Biochemist: The site on this peptidoglycan-binding domain-containing protein from Bacillales mixes greasy side chains with polar groups. How does a nanobody cover the former without stranding the latter away from water?

Target: MPVGTIVIVEGPITGHKDLTYHVLVRGSRGTLVQLVQNHLRAAGFYHGTCHGIFDRSTEQAVTQFQKQSNLPVTKQIHETDLLYLGIIE

Starting nanobody: EVQLVESGGGLVQPGGSLRLSCAASGGTSSSHVMGWFRQAPGKEREFVAAINTGSGIKAYADSVKGRFTISADNSKNTAYLQMNSLKPEDTAVYYCAKRRGVGTFDWGQGTLVTVSS

Backbone model:
Amino acid sequence: MPVGTIVIVEGPITGHKDLTYHVLVRGSRGTLVQLVQNHLRAAGFYHGTCHGIFDRSTEQAVTQFQKQSNLPVTKQIHETDLLYLGIIE
Amino acid sequence: EVQLVESGGGLVQPGGSLRLSCAASGGTSSSHVMGWFRQAPGKEREFVAAINTGSGIKAYADSVKGRFTISADNSKNTAYLQMNSLKPEDTAVYYCAKRRGVGTFDWGQGTLVTVSS
Repeated sequence: MPVGTIVIVEGPITGHKDLTYHVLVRGSRGTLVQLVQNHLRAAGFYHGTCHGIFDRSTEQAVTQFQKQSNLPVTKQIHETDLLYLGIIE
Repeated sequence: EVQLVESGGGLVQPGGSLRLSCAASGGTSSSHVMGWFRQAPGKEREFVAAINTGSGIKAYADSVKGRFTISADNSKNTAYLQMNSLKPEDTAVYYCAKRRGVGTFDWGQGTLVTVSS
């Protein structure tokens, strides 16, 4: 995890072609985390409340999603993960 | 059910170039995300590159950034992977994949790329 990176994301990201997406990590919070949780839950990877806090349960769900998808198992949400979650279209 | 047909694999010398194609046909509209994965002998399948054919957003594995370029031609329902500066480490079967849902894919049969002297 990069030193000094604090990721706080608000609002939906859909349709923003020029936005730089921040890495979501354990402890991240906001609307983008909630959206990630919703997509992971709909697919059966996440079973908790979609509260917008990147907690241990969210991290475990991200990890299983990455493993099943043959993506790098970073346990974090990068742009590639948002793409395959169907969040950035 | 989407059918994916890869082409363009072959034998190439280190430093050479190849262009892979993946033509998609059949099935109903689902995700716009198409991509490439590869599997070298004795290794797990790994992500290479992806494109959202609607938005044009692209993503690459770190190992191929600057050398590989993914693109799409929507009129032909085809994605392309331009592979430049090929290395022996790039030797693998390359699979085209189209995202069906979160964690689910339609896969092609694969095309072999061999980078060797």

Structural biologist: Every structure and outcome here is computed, not measured. Numbering runs sequentially along each chain. Initially, the binder's Val33, Phe37, Phe47, Ala50, Arg99 and Phe105 surround target Tyr84. Binder Val102 nestles against target Ala43, Phe45, Phe65 and Leu85, while binder Phe47 and Gly103 use their backbones to hydrogen-bond with target Asn70 and Gln68, respectively.

Biochemist: Would Ser55Lys with Gly101Arg leave binding unaffected?

Structural biologist: No, predicted binding drops sharply. Ser55 has no stable contact, and Gly101 only grazes target Tyr84. With two long cations there, no reliable complex emerges, so I cannot assign blame. The starting design remains the parent sequence, our best so far.

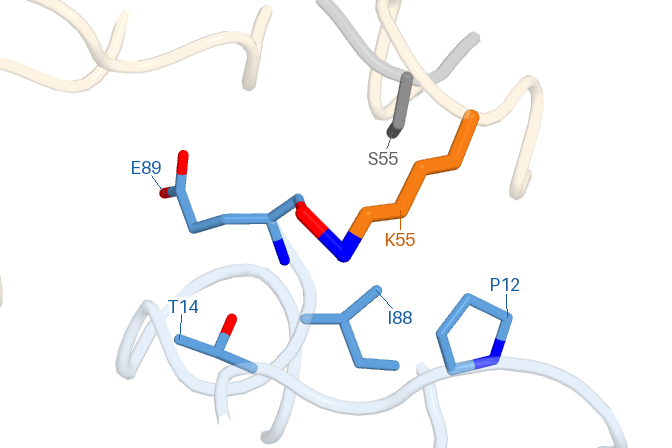
Ser55Lys near target Ile88 and Glu89, with the old side chain gray, the new one orange and target residues blue. Only one of the repeated predictions is pictured each time, with dashes for its possible hydrogen bonds; a bond that most other predictions lack is treated as absent in the text.

Biochemist: Does Ile57Leu with Phe105Thr reduce affinity?

Structural biologist: Yes, predicted affinity falls, and the parent sequence stays. Position 57 keeps target Ile88 but trades Leu83 for Lys17. Threonine loses the ring's contacts with target Ser69 and Tyr84. Binder Trp107 gains contact with target Asn70, but Phe47's backbone bond to it disappears, suggesting a loosened interface.

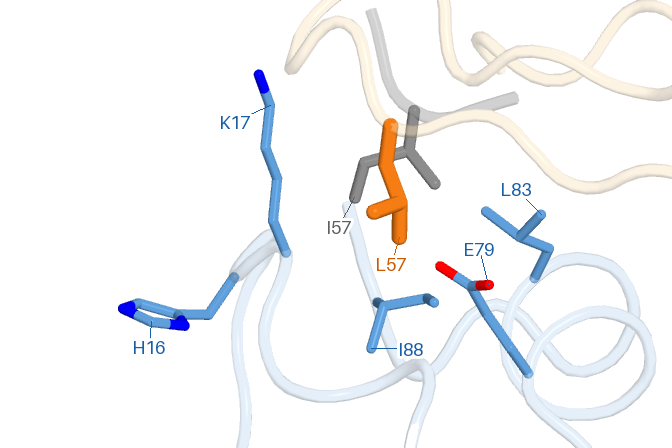
Ile57Leu beside target Lys17, Leu83 and Ile88.

Biochemist: Do Ile57Leu, Gly103Pro and Phe105Leu together weaken binding?

Structural biologist: Yes, modelled affinity seems far lower, with no trustworthy placement. Proline restricts the backbone and lacks an amide hydrogen, which could disrupt Gly103's bond to target Gln68, though the two leucines may also contribute.

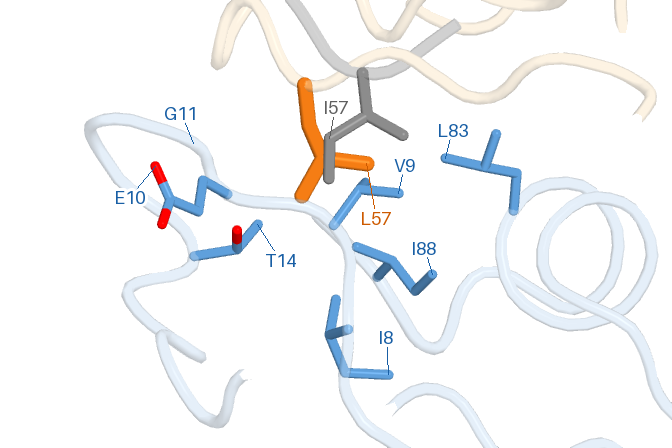
Ile57Leu with target Thr14, Leu83 and Ile88.

Biochemist: Is binding indifferent to His32Lys, Lys58Thr and Arg99Lys?

Structural biologist: No, predicted binding rises greatly, and all three enter the parent sequence. Positions 32 and 58 make no lasting contact before or after. Lys99 still lies against target Tyr84 but gives up arginine's hydrogen bonds to the target backbone at Tyr84 and Leu85. The slimmer side chain might fit more easily, but these contacts don't explain the gain.

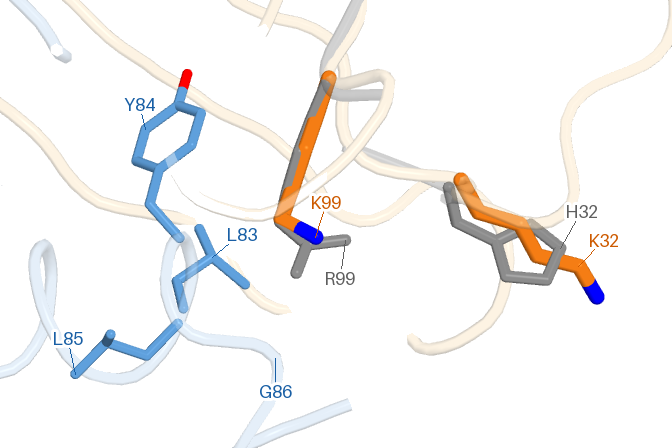
Arg99Lys and His32Lys, with target Leu83, Tyr84, Leu85 and Gly86.

Biochemist: Does Ser29Asn with Met34Val cost affinity?

Structural biologist: No, it raises predicted affinity, and both carry forward. Neither CDR1 position holds a contact with the target in either version. An indirect effect on loop shape is conceivable.

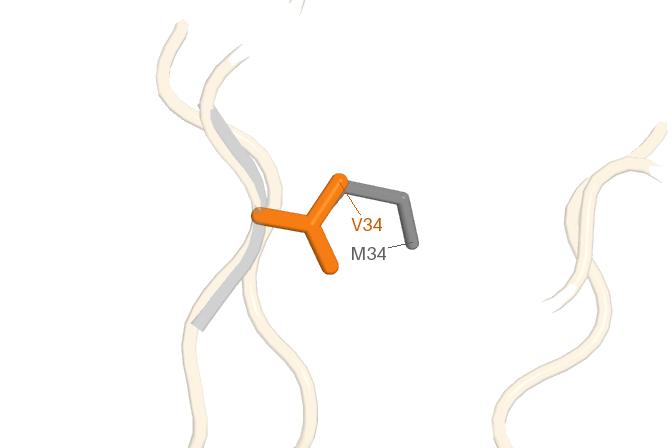
Met34Val, with no target residue close enough to be drawn.

Biochemist: Do Ala50Leu, Lys99Tyr and Phe105Trp lower affinity?

Structural biologist: Yes, computed affinity seems to fall steeply, and the binder's position becomes uncertain. All three original residues touch target Tyr84, and every replacement is bulkier, so crowding around that ring is plausible.

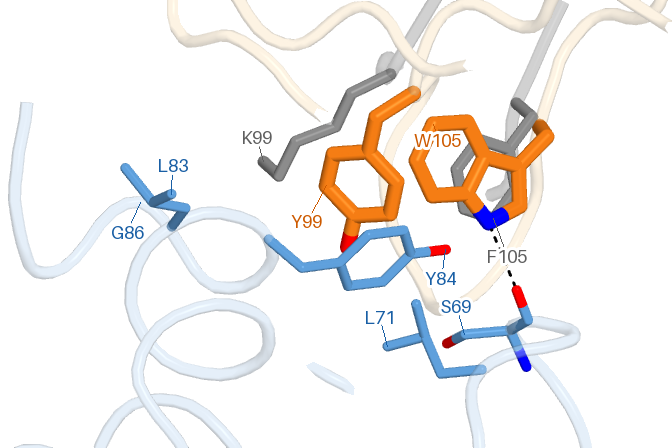
Phe105Trp and Lys99Tyr near target Ser69, Leu71 and Tyr84.

Biochemist: Would Ser55Lys, Lys99Phe and Val102Leu leave binding as it is?

Structural biologist: No, it is expected to drop heavily, with no convincing complex. In the present parent sequence, Ser55 hydrogen-bonds to target Glu89's backbone, which lysine may be too long to do. Phenylalanine could crowd target Tyr84, and leucine could overfill valine's hydrophobic niche.

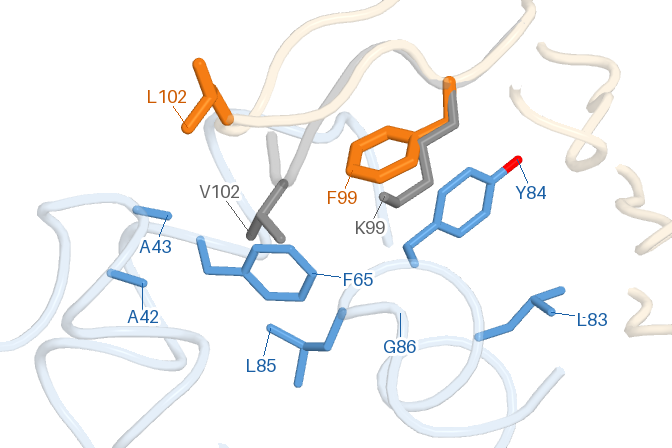
Val102Leu and Lys99Phe overlaid on the earlier pose, with target Ala43, Phe65, Tyr84 and Leu85.

Biochemist: Does Val33Phe with Lys99Ile reduce affinity?

Structural biologist: Yes, greatly, in the prediction, and no dependable arrangement remains. Val33 rests against target Leu83 and Tyr84, where a ring may not fit. Isoleucine also exchanges lysine's flexible, charged chain beside Tyr84 for a stiff, branched one.

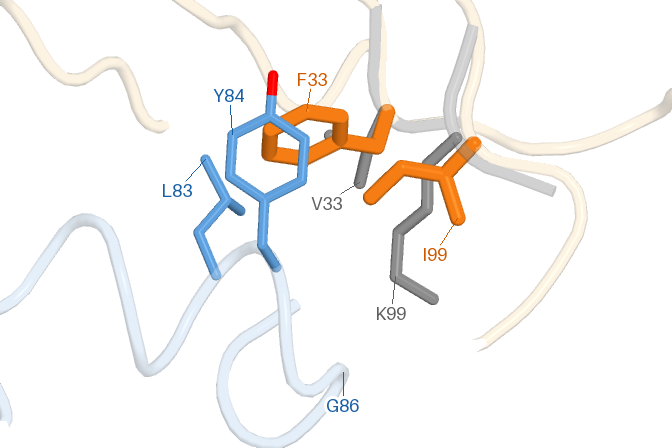
Lys99Ile and Val33Phe overlaid on the earlier pose, beside target Leu83 and Tyr84.

Biochemist: Does Thr58Leu with Lys99Arg weaken binding?

Structural biologist: Yes, predicted binding seems much weaker, and the docking is unresolved. Thr58 only brushes target Glu79, and Lys99 touches Tyr84. Arginine at 99 is compatible with a bound structure in the starting design, so Leu58 or the changed surroundings may matter. The contacts don't settle it.

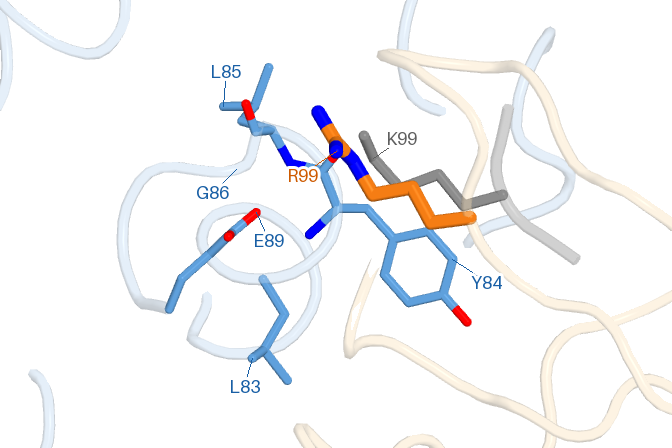
Lys99Arg near target Tyr84, Leu85 and Gly86.

Biochemist: Would Thr58Arg, Val102Tyr and Thr104Gln make no difference?

Structural biologist: They cause a large predicted drop, leaving no credible binding geometry. The threonines merely skim target Glu79 and Gln68, respectively, whereas Val102 touches four hydrophobic residues. I suspect tyrosine is too large and polar there, though this step doesn't isolate it.

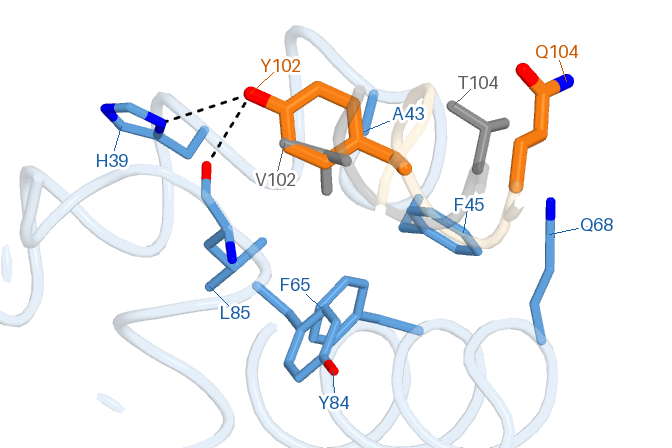
Val102Tyr and Thr104Gln, with target Ala43, Phe45, Phe65, Gln68 and Leu85.

Biochemist: Do Val33Lys, Ile57Tyr and Thr58Ala cost affinity?

Structural biologist: Yes, computed affinity is far lower, and the complex is poorly defined. Lysine could bury a charge where Val33 meets target Leu83 and Tyr84. Ile57 by now only grazes target Glu79, Ile88 and Glu89, and Thr58 is similarly peripheral, so their roles are harder to judge.

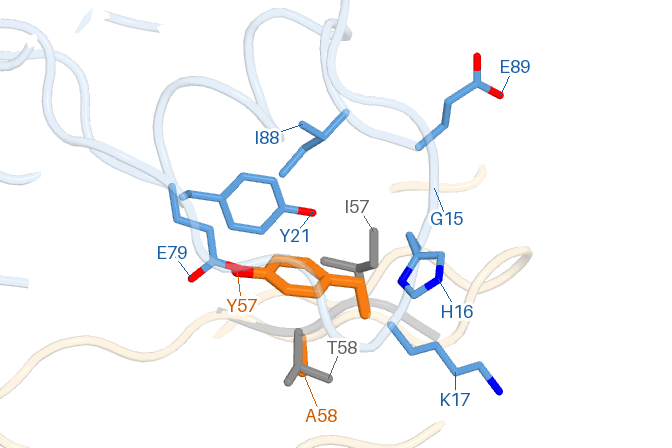
Ile57Tyr and Thr58Ala overlaid on the earlier pose, near target Glu79, Ile88 and Glu89.

Biochemist: Do Ile57Met, Val102Trp and Gly103Ser lower affinity?

Structural biologist: Yes, modelled affinity seems to plunge, with no settled orientation. Beyond the swap at lightly engaged Ile57, tryptophan may overwhelm Val102's niche, and serine may disfavor the backbone shape that lets Gly103 bond to target Gln68.

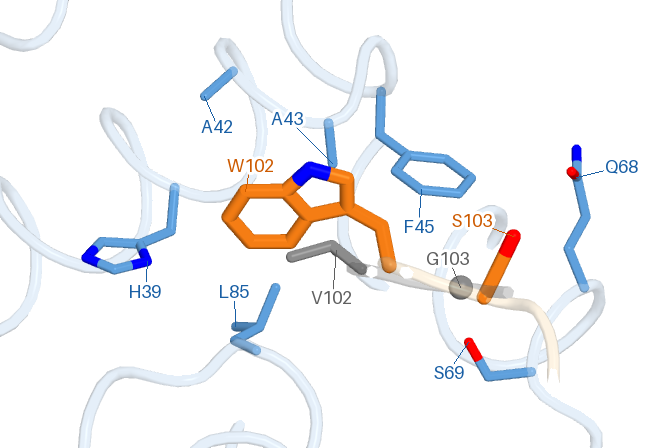
Val102Trp and Gly103Ser, with target Ala43, Phe45, Gln68 and Leu85.

Biochemist: Would Gly35Asp with Asn52Pro leave binding untouched?

Structural biologist: No, predicted binding falls a long way, and the binder cannot be placed reliably. Gly35 just reaches target Tyr84, so aspartate might force a charge into a sheltered spot. Asn52 skims target Leu83, Ile88 and Glu89, and proline might distort its loop.

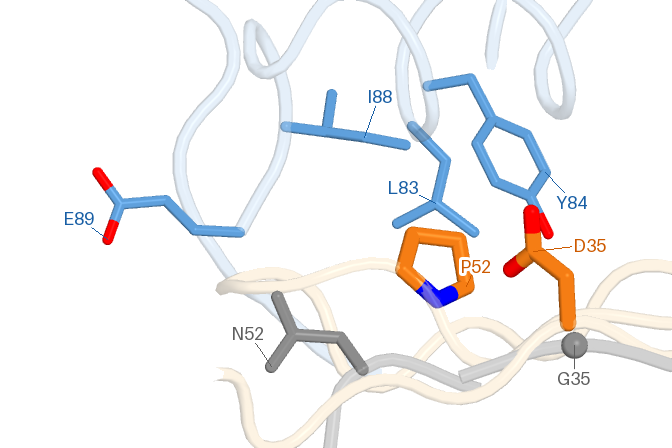
Asn52Pro and Gly35Asp overlaid on the earlier pose, with target Leu83, Tyr84, Ile88 and Glu89.

Biochemist: Does Asn52Gly with Phe105Val reduce affinity?

Structural biologist: Yes, the predicted loss is large. Gly52 still brushes target Leu83 and Glu89, but Val105 loses Ser69 and Tyr84. Binder Arg45 and Phe47 lose their hydrogen bonds to target Asn70, and Phe47 leaves Tyr84. Binder Lys32 and Ser55 gain interactions with target Glu89, and Ile57 with Ile88, as though the binder tilts toward that end at the framework's expense.

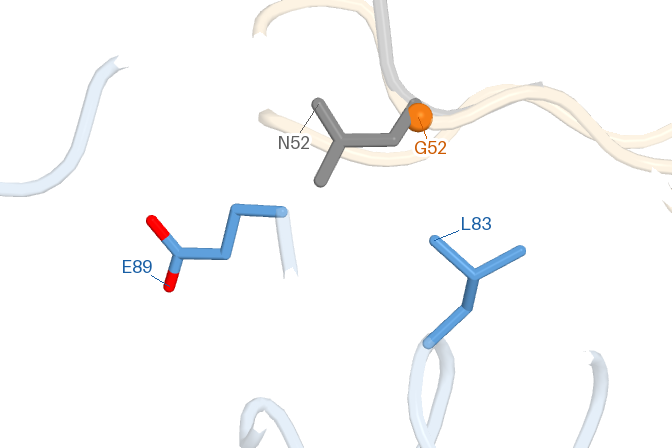
Asn52Gly near target Leu83 and Glu89, with the old binder overlaid on the new pose.

Biochemist: Do Ala50Leu, Asn52Leu and Val102Met weaken binding?

Structural biologist: Yes, computed binding seems far weaker, with no clear docking solution. Leu50 may crowd target Tyr84, Leu52 removes a polar group near Glu89, and methionine may be too long for Val102's niche. Extra hydrophobic surface probably helps only where it fits.

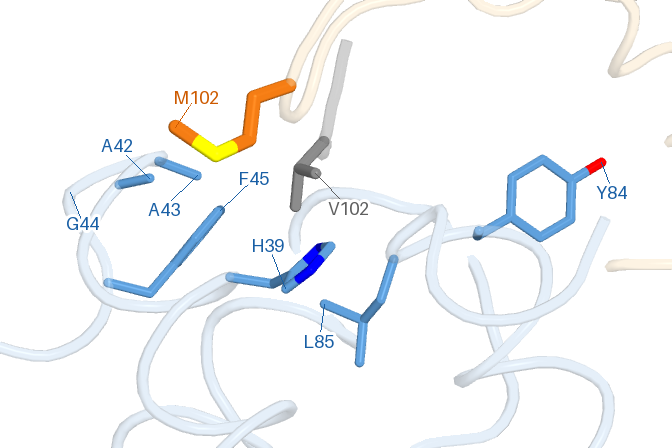
Val102Met overlaid on the earlier pose, among target Ala43, Phe45 and Leu85.

Biochemist: Would Asn29Tyr, Ser31Asp and Phe105Gln leave binding unaffected?

Structural biologist: Yes, predicted binding is essentially unchanged, and the parent sequence stays. Positions 29 and 31 remain without firm contacts, while Gln105 lightly touches target Ser69 and Tyr84. Binder Trp107 gains contact with target Asn70, Arg45 loses its bond there, and Val102 loses target Phe45. A ring at 105 therefore seems dispensable here; glutamine may retain reach that threonine and valine lack.

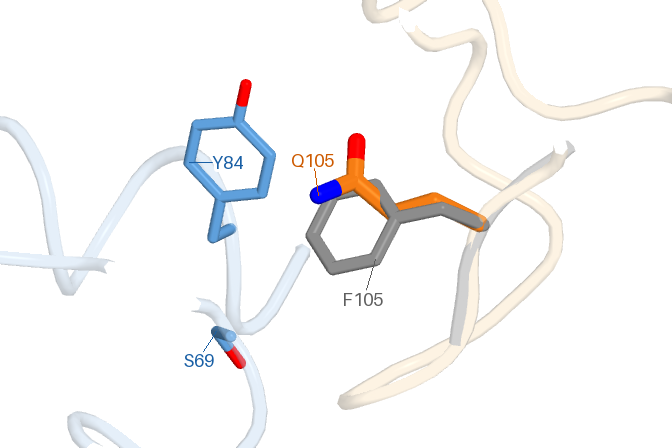
Phe105Gln beside target Ser69 and Tyr84.

Biochemist: Does Ser31Asp with Ile57Asn reduce affinity?

Structural biologist: No, it raises predicted affinity, and both join the parent sequence. Asp31 makes no persistent contact, like the serine. Where isoleucine only grazed the target, Asn57 sits against Glu89 and hydrogen-bonds to its backbone. A short amide suits that polar edge and is the likelier contributor, although it isn't tested alone.

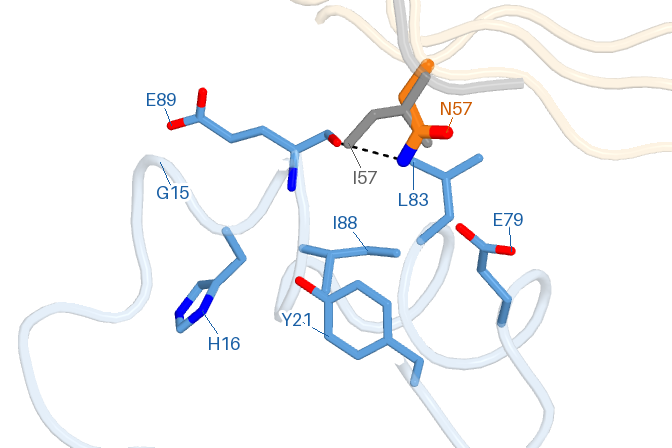
Ile57Asn near target Glu79, Ile88 and Glu89.

Biochemist: Do Lys99Gly, Val102Ala and Phe105Tyr lower affinity?

Structural biologist: Yes, modelled affinity seems much lower, and no reliable complex forms. Glycine removes the side chain lying on target Tyr84, alanine may underfill the niche at Ala43, Phe65 and Leu85, and tyrosine adds a hydroxyl near Ser69 and Tyr84. Any could contribute.

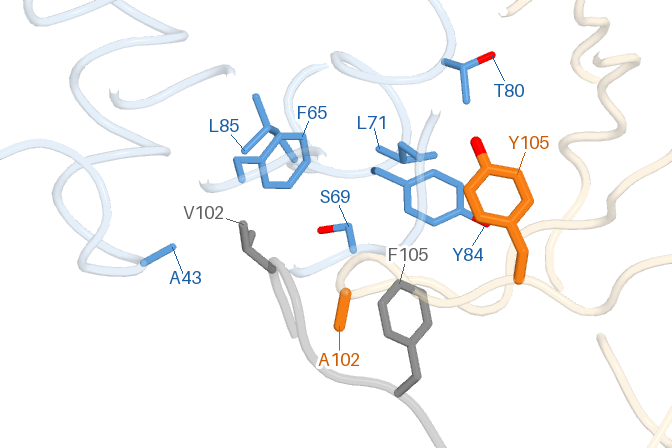
Val102Ala and Phe105Tyr, with target Ala43, Phe65, Ser69, Tyr84 and Leu85.

Biochemist: Which design comes out best overall?

Structural biologist: The one carrying Ser29Asn, Ser31Asp, His32Lys, Met34Val, Ile57Asn, Lys58Thr and Arg99Lys. It is predicted to bind far better than the start, with a confidently modelled interface.

Final nanobody: EVQLVESGGGLVQPGGSLRLSCAASGGTNSDKVVGWFRQAPGKEREFVAAINTGSGNTAYADSVKGRFTISADNSKNTAYLQMNSLKPEDTAVYYCAKKRGVGTFDWGQGTLVTVSS

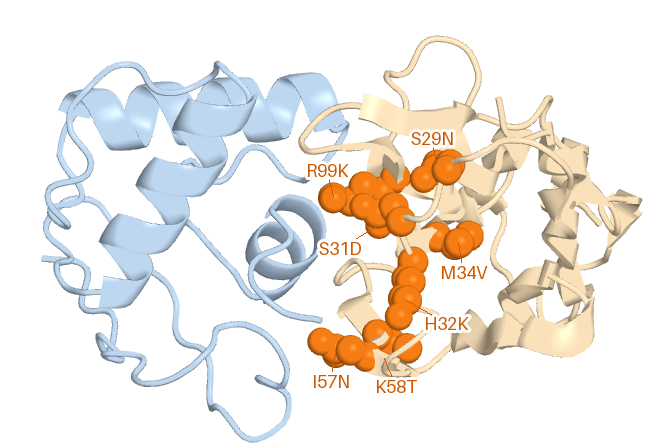
The whole final complex, with the target pale blue, the binder pale orange and side chains that differ from the start as orange spheres.

Biochemist: So what does this target want from a binder?

Structural biologist: The predictions favor a close fit around target Tyr84, made by compact Val33 and Ala50, flexible Lys99, and the rings of Phe47 and Phe105, although glutamine at 105 is tolerated in one combination. They favor a modest hydrophobic side chain, Val102, against target Ala43, Phe65 and Leu85. Hydrogen bonds secure the edges: binder Arg45 and the Phe47 backbone to target Asn70, Gly103 to Gln68, and the short, polar Ser55 and Asn57 to Glu89's backbone.

They disfavor combinations that add bulk at binder positions 33, 50, 99 or 102, put charge at 33 or 35, strip down 99 and 102, replace Gly103, or leave a short, branched residue at 105. Because every step changes several residues, these preferences for individual positions remain inferences.